# Reading a Nanobody Interface on a Clostridium DUF3783 Protein

The nanobody studied here covers a patch of helices, strands and loops on a DUF3783 domain-containing protein from Clostridium. The surface mixes aliphatic and aromatic side chains with charged ones. All structures and binding effects below are predicted by computation, and none has been measured.

Target sequence: MLNNQKTVLVYGFSQEQSSVLNSDKYDTVIVSKEMINMKLKDIIDGLRFETFESNSSKEQVVVFNNFTDEELKIMLSIIKGISPNAIKAVVTPTSINWSFKYLVEHLVEEREWYKANAKK

Starting nanobody: QVQLVESGGGLVQAGGSLRLSCAASERTFHIVAMGWFRQAPGKEREFVAAIDLFGGSTDYADSVKGRFTISRDNNKNTISLQMNSLKPEDTAVYYCAAAGIYLGDDLDNRYLHWGQGTQVTVSS

Predicted starting complex, target first:
């Protein structure tokens, strides 16, 4: 079933960085700046629309679909080694209906809250 | 803003039981998990229990397994913690916490929203 597919969405990484994340255990999808207005659901389902967006984000973002916490711990360790400042997030039944652009905007806000409150 | 409101704390004798509740009063934050943490005097805040709001998976600290049960109320943004066989070592302020979609450097730092806490005191 398509909704059970493990998928990693990658935005803003170099080809060399992205290749570290390739695996036979999940799909790795490169999200381009032209895809930023696509819904997460459509990207995960394999659709590719070009939206001609000129307002791209400078962020490096990795989004996990259908990963267990144990798998996430492994992936977070890997990402720390290749891009320690990348934004990392999970897909939910709610966020799967968001555009990638809206997701990134939301995550930037959550990161600022995290920086202010975590480790205190 | 999400507000988390804890209730159900109090004083109980060792071997007794308490049930804590936590309700989210705002829905602008996309909650993926909720849980309980506690802080005893002079100690760091520690994880107690959590529940995933999509699959219902639960996780517990080793010190409370078999004694505490976390659950979610259907049709509400409310979780509960049933605490049985309480020990003096369980004495702490218990905090409800919620996690969004953002992951920090490790999964333990994903909880970004916290209640004000409710005191649980277990006398011997």
């Amino acid at each position: 079933m398509l909704n059970n597919q493990k998928t990693v969405l990658v935005y803003g990484f170099s080809q060399e960085q992205s290749s570290v994340l390739n695996s036979d255990k999940y799909d790795t999808v490169i999200v381009s700046k032209e895809m930023i207005n696509m819904k997460l659901k459509d990207i995960i389902d394999g659709l590719r629309f070009e939206t001609f967006e000129s307002n791209s984000s400078k962020e490096q973002v990795v989004v996990f679909n259908n990963f267990t916490d144990e798998e996430l711990k492994i992936m977070l360790s890997i990402i720390k080694g290749i891009s320690p400042n990348a934004i990392k997030a999970v897909v939910t039944p709610t966020s799967i209906n968001w555009s990638f652009k809206y997701l990134v905007e939301h995550l930037v806000e959550e990161r600022e809250w995290y920086k202010a409150n975590a480790k205190k | 803003q999400v507000q988390l409101v804890e209730s159900g704390g109090g004083l109980v004798q060792a071997g007794g039981s308490l049930r804590l509740s936590c309700a989210a009063s705002e829905r602008t934050f996309h909650i993926v998990a909720m849980g309980w943490f506690r802080q005893a005097p002079g100690k760091e805040r520690e994880f107690v229990a959590a529940i995933d709001l999509f699959g219902g998976s639960t996780d517990y600290a080793d010190s409370v397994k078999g004694r505490f049960t976390i659950s979610r109320d259907n049709n509400k943004n409310t979780i509960s913690l049933q605490m049985n066989s309480l020990k003096p070592e369980d004495t702490a302020v218990y905090y409800c916490a919620a996690a969004g979609i953002y992951l920090g450097d490790d999964l333990d730092n994903r909880y970004l929203h916290w209640g004000q806490g409710t005191q649980v005191t277990v006398s011997s």

Residues are numbered sequentially along each chain, without an antibody numbering scheme. Most of the starting contacts come from the binder's CDR3, with H30 and V32 of CDR1 and F54 of CDR2 alongside. Each round mutates the template, meaning the best design so far, and is compared with it. Mutations always refer to the binder.

## Round 1

Q: What happens with V32I+I101P, in CDR1 and CDR3 respectively?

A: Computed binding holds about level, and the template stays. Isoleucine at 32 rests against target T92 as valine does. Proline at 101 keeps the main-chain hydrogen bond to target V90 but gives up isoleucine's packing against target W98, H106 and L107. Binder Y102 also loses its backbone hydrogen bond to target E110, and binder N109 its packing on target Y114. The contacts do not explain why these losses cost so little.

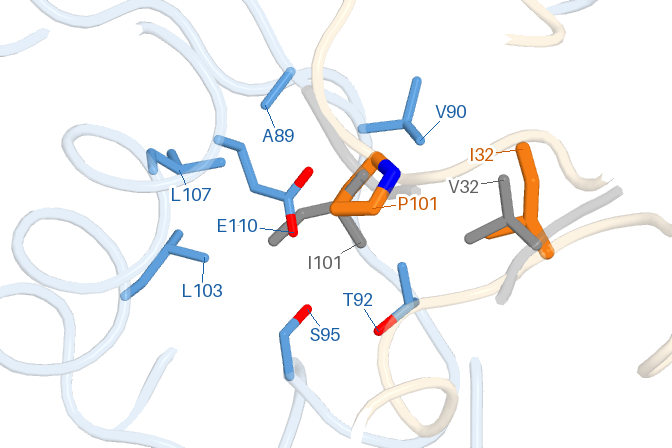
V32I+I101P near target V90, T92 and L107, with old side chains in gray, new ones in orange and target residues in blue. Each close-up shows one of several predicted models, with close polar atoms joined by dashes; the discussion ignores those that don't recur across predictions.

## Round 2

Q: How does the design respond to D105Y in CDR3?

A: The variant performs much like the template in silico and is set aside. Aspartate only grazes target L76, P84, K88 and Y114, and tyrosine only grazes L76, so the ring finds no surface to settle on. Binder Y102 and N109 both stop packing against target Y114, with little apparent effect.

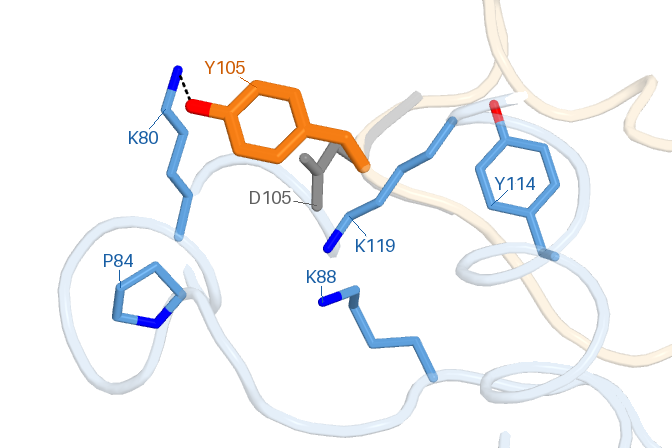
D105Y with target P84, K88 and Y114.

## Round 3

Q: What about D105E, which keeps the negative charge on a longer side chain?

A: Computed binding is essentially unchanged, so aspartate remains. Glutamate just brushes target L76, and binder N109 loses its packing on target Y114. With both an aromatic and a longer acid tolerated, position 105 appears to contribute little in this template.

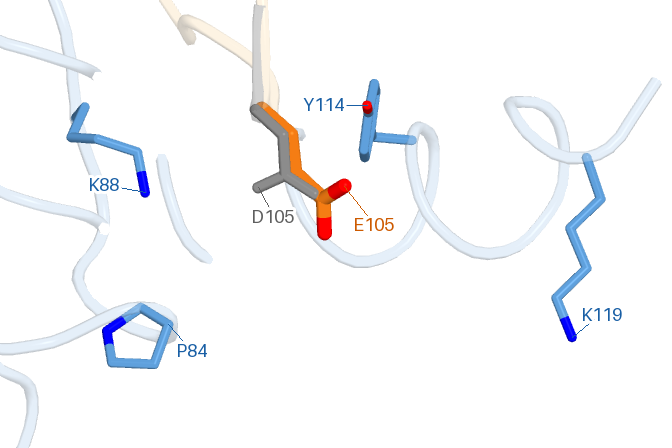
D105E with target P84, K88 and Y114.

## Round 4

Q: What follows when Y102F removes a hydroxyl from CDR3?

A: The two designs come out about even in silico, and tyrosine is kept. Phenylalanine still lies against target I87, L107, E110 and R111. The packing on target Y114 and the backbone hydrogen bond to E110 disappear, as does the salt bridge from binder R110 to target D69. The ring, which can cover both aliphatic residues and the carbon stems of charged ones, probably matters more than the hydroxyl.

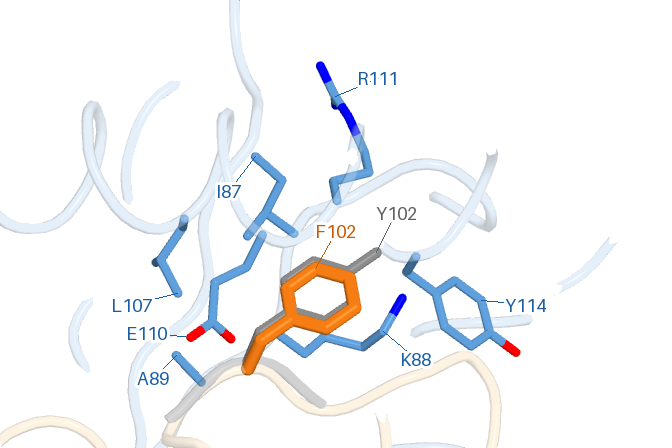
Y102F among target I87, L107, E110, R111 and Y114.

## Round 5

Q: How does N109I, a polar-to-hydrophobic swap in CDR3, fare?

A: It leaves computed binding about where it is and is not adopted. Asparagine packs against target Y114 and hydrogen-bonds to it, whereas isoleucine meets target L76 instead. Binder H30 gains a backbone hydrogen bond to target H106, while binder L112 comes off target W113. The gains and losses may simply cancel.

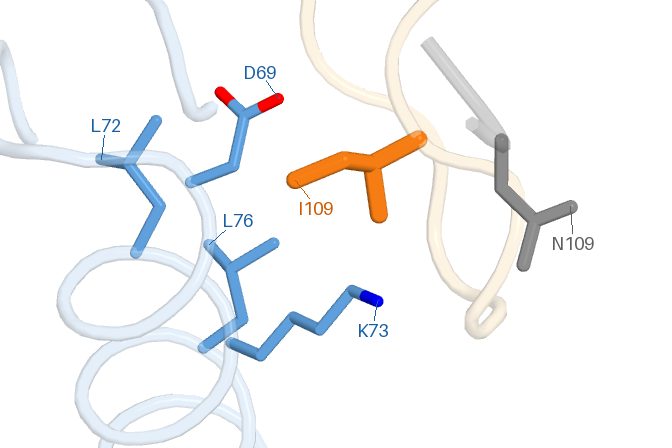
N109I near target L72, K73 and L76, with the old binder laid onto the new pose.

## Round 6

Q: What is the effect of Y102L+L103G, at neighbouring CDR3 positions?

A: Computed binding goes down, and the template stands. The variant has no reliably predicted pose, so its contacts cannot be read. In the template, Y102 spreads over the target around I87 and L107. Binder L103 nestles among target F64, L72, L76, K88, A89 and V90, with a main-chain hydrogen bond to K88. Losing a ring and an entire side chain plausibly removes much of this anchor, though the two effects cannot be separated.

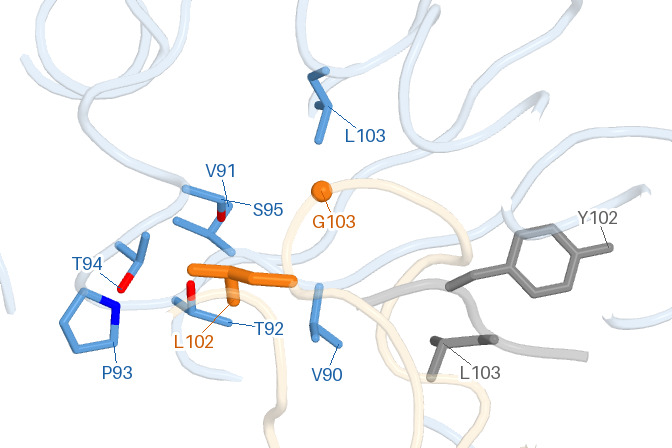
Y102L+L103G laid onto the earlier design's pose, near target V90, T92 and S95.

## Round 7

Q: What does L103W+D105W do by placing two large rings in CDR3?

A: The pair underperforms in silico and is dropped. Again the binder cannot be placed with confidence. Tryptophan may be too bulky for the hydrophobic pocket that binder L103 occupies. Position 105, which only skims the target, tolerates tyrosine, so suspicion leans toward 103, but neither tryptophan is tested alone.

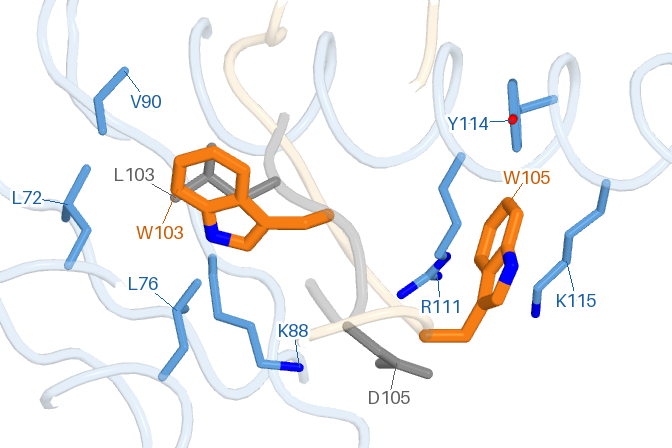
L103W+D105W with target L72, L76, K88, V90 and Y114.

## Round 8

Q: What comes of F29S+L112F, in CDR1 and CDR3 respectively?

A: Computed binding goes up, and both mutations enter the template. Position 29 stays marginal, trading a glancing contact with target E110 for one with T94. At 112, phenylalanine packs against target W113 and Y114, the same partners leucine has, while binder N109 stops packing on Y114. A flat ring may suit these aromatic neighbours better, although the gain belongs to the pair.

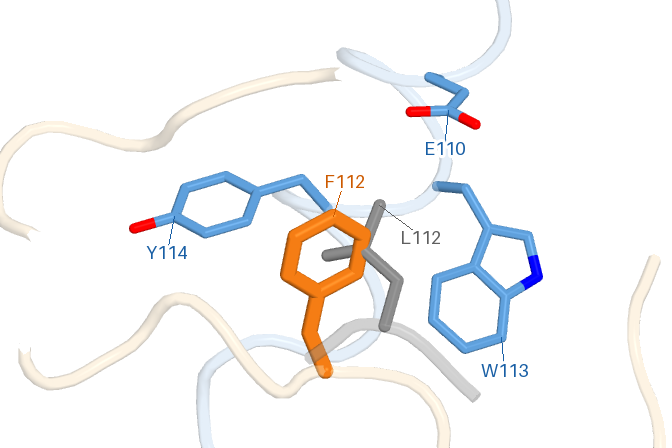
L112F beside target E110, W113 and Y114.

## Round 9

Q: How do G55S+N109H, in CDR2 and CDR3 respectively, change the picture?

A: This variant outperforms the template in silico and replaces it. Neither glycine nor serine at 55 makes a lasting contact with the target. Asparagine at 109 by now only brushes target Y114, whereas histidine packs against target A118, which binder F112 also reaches. The wider coverage could explain the gain, but an indirect effect of serine is also possible.

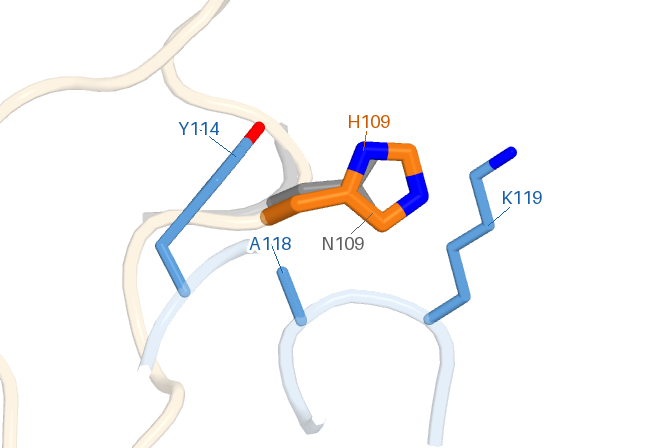
N109H near target Y114, A118 and K119.

## Round 10

Q: What does I31L, an exchange of isomers in CDR1, do?

A: Up goes computed binding, and L31 is carried forward. Neither residue holds a steady contact with the target, so the contacts offer no explanation. Leucine lacks isoleucine's branch next to the backbone and might let the loop sit differently, but that is conjecture.

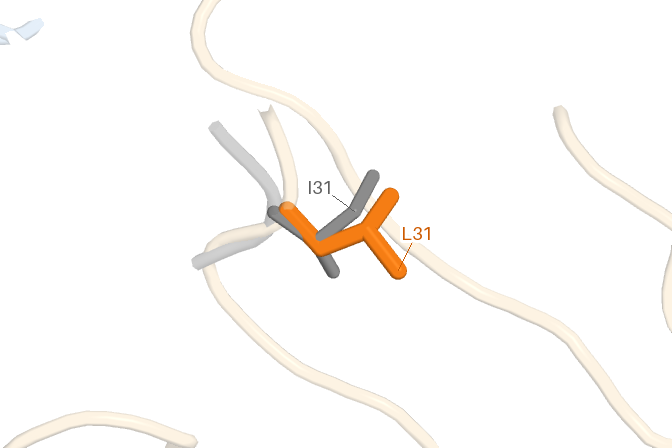
I31L, with no target residue close enough to be drawn.

## Round 11

Q: What happens when G104P puts a proline into CDR3?

A: The proline variant outperforms in silico and becomes the template. Glycine only skims target L76, K88 and Y114, while proline packs against Y114. The gain comes even though binder H109 loses its packing on target Y114 and A118, and binder F112 on target E110. Proline offers a nonpolar ring and restricts the backbone, which may steady the loop right beside binder L103.

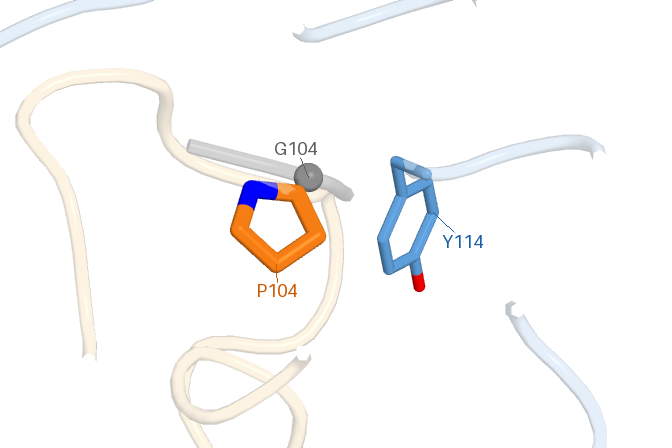
G104P next to target Y114.

## Round 12

Q: How does L103W+F112Y, both in CDR3, compare with the template?

A: Computed binding goes down sharply, and the pair is discarded. Tryptophan keeps the main-chain hydrogen bond to target K88 and packs against D69, L72 and L76, but loses leucine's packing on F64, K88, A89 and V90. Binder I101 also stops packing on target V90, and binder L107 on target D69.

Tyrosine at 112 retains target W113 and Y114 and adds packing and a hydrogen bond with E110. The lost contacts suggest that a poor fit at 103 is the main problem, though the mutations are not separated.

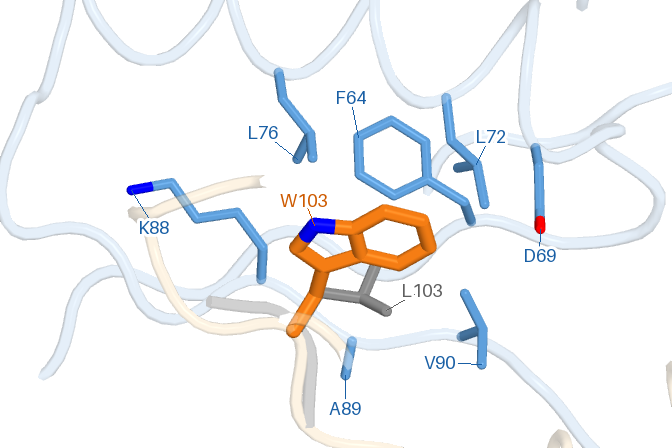
L103W with target F64, D69, L72, L76, K88 and V90.

## Round 13

Q: What results from shortening a CDR3 side chain with I101A?

A: It underperforms by a wide margin in silico, so isoleucine stays. Alanine preserves the main-chain hydrogen bond to target V90 but loses the packing against target V90, W98, H106 and L107. Binder Y102 also comes away from target L107, while binder S29 gains a backbone hydrogen bond to target T94.

A methyl group probably leaves this hydrophobic site underfilled. Yet proline loses similar packing in round 1 at little cost. Its larger ring, the accompanying V32I or the earlier template may account for the difference.

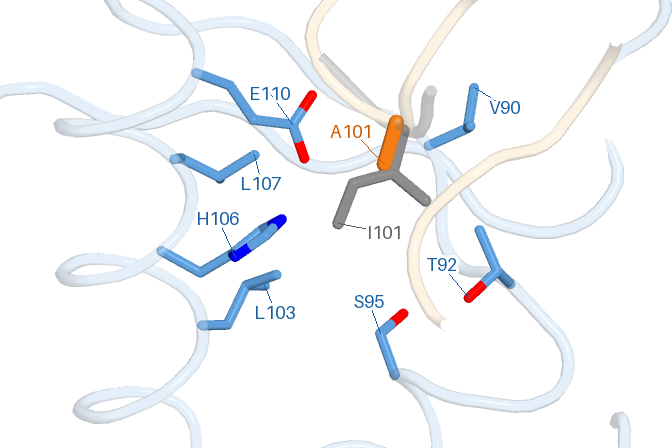
I101A with target V90, H106 and L107.

## Round 14

Q: Where does F54L+L103Y, in CDR2 and CDR3 respectively, leave the design?

A: Computed binding drops steeply, and the template is retained. Leucine at 54 packs against target T92 and P93, as phenylalanine does. Tyrosine at 103 keeps the main-chain bond to target K88 and packs on L72, L76, K88 and V90. It adds a hydrogen bond to target D69 but loses F64 and A89.

Target D69 in turn loses its salt bridge with binder R110 and its packing with binder L107, and binder Y102 leaves target L107. A large, polar-tipped ring seems ill suited to the pocket, although F54L may share the blame.

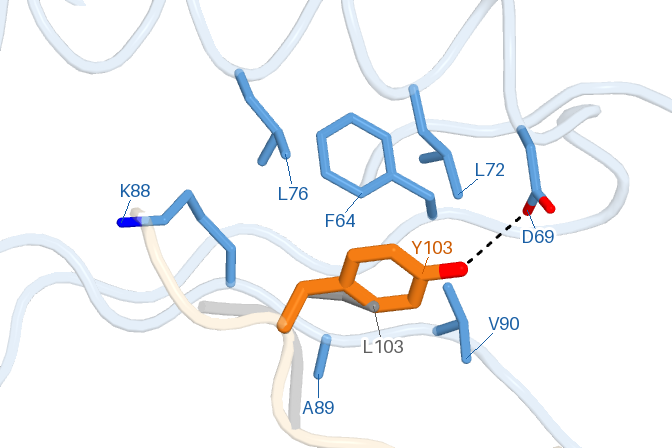
L103Y with target F64, D69, L72, L76, K88 and V90.

## Round 15

Q: What does I101L do by moving the branch of this CDR3 side chain?

A: In silico it roughly ties with the template, which is kept. Leucine maintains the main-chain bond to target V90 and the packing on W98, but packs against T92 and S95 in place of V90, H106 and L107. Binder L101 and Y102 gain backbone hydrogen bonds to target E110, and binder F112 packs on it, while Y102 loses target L107. Set beside alanine, this suggests that nonpolar bulk matters more here than exact shape.

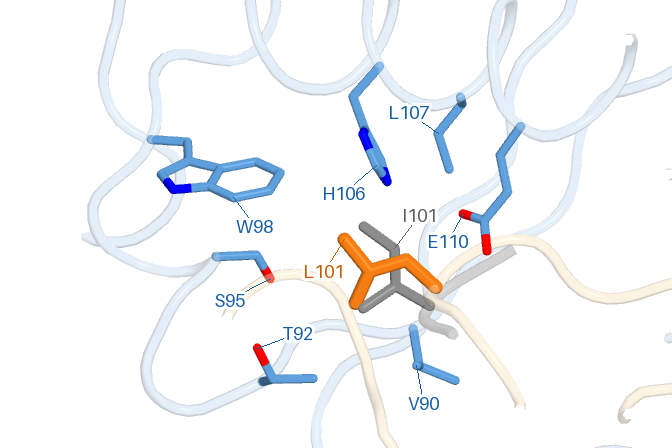
I101L with target V90, T92, S95, W98 and E110.

## The resulting design

The best design overall is the one from round 11, carrying F29S+I31L+G55S+G104P+N109H+L112F. It far outperforms the starting nanobody in silico, and its interface is predicted with confidence.

Final nanobody: QVQLVESGGGLVQAGGSLRLSCAASERTSHLVAMGWFRQAPGKEREFVAAIDLFSGSTDYADSVKGRFTISRDNNKNTISLQMNSLKPEDTAVYYCAAAGIYLPDDLDHRYFHWGQGTQVTVSS

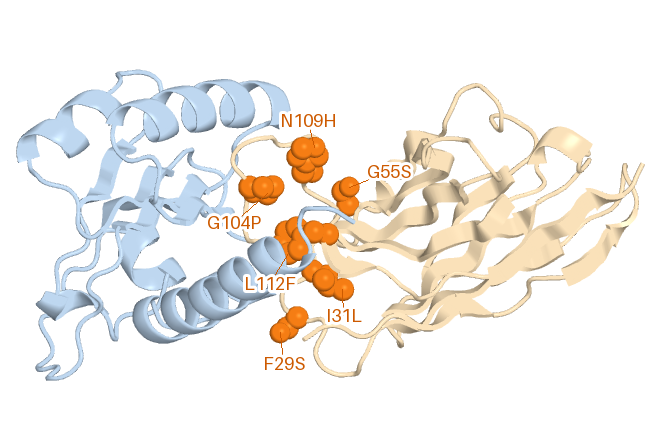
The final complex, with the target in pale blue, the binder in pale orange and side chains that differ from the start as orange spheres.

## What this target wants

The predictions favor a hydrophobic CDR3 core at binder positions 101 to 103, held by main-chain hydrogen bonds to target V90 and K88. Position 101 suits isoleucine or leucine, and 102 an aromatic ring. Leucine at 103 fits the pocket lined by target F64, L72 and L76.

Around this core, the favored design sets P104 against target Y114 and F112 against target W113 and Y114. Binder L107 covers target L72, K73 and L76, H30 meets target W98 and H106, and F54 rests on target T92 and P93. Binder D105 and R110 form salt bridges with target K88 and D69, although earlier variants without them hold level. Leucine at 31 is also favored, despite making no steady contact.

The predictions argue against alanine at 101 and against glycine or large aromatics at 103, with the caveat that 103 only ever changes alongside another position. Added hydrogen bonds do not appear to make up for lost packing in this core.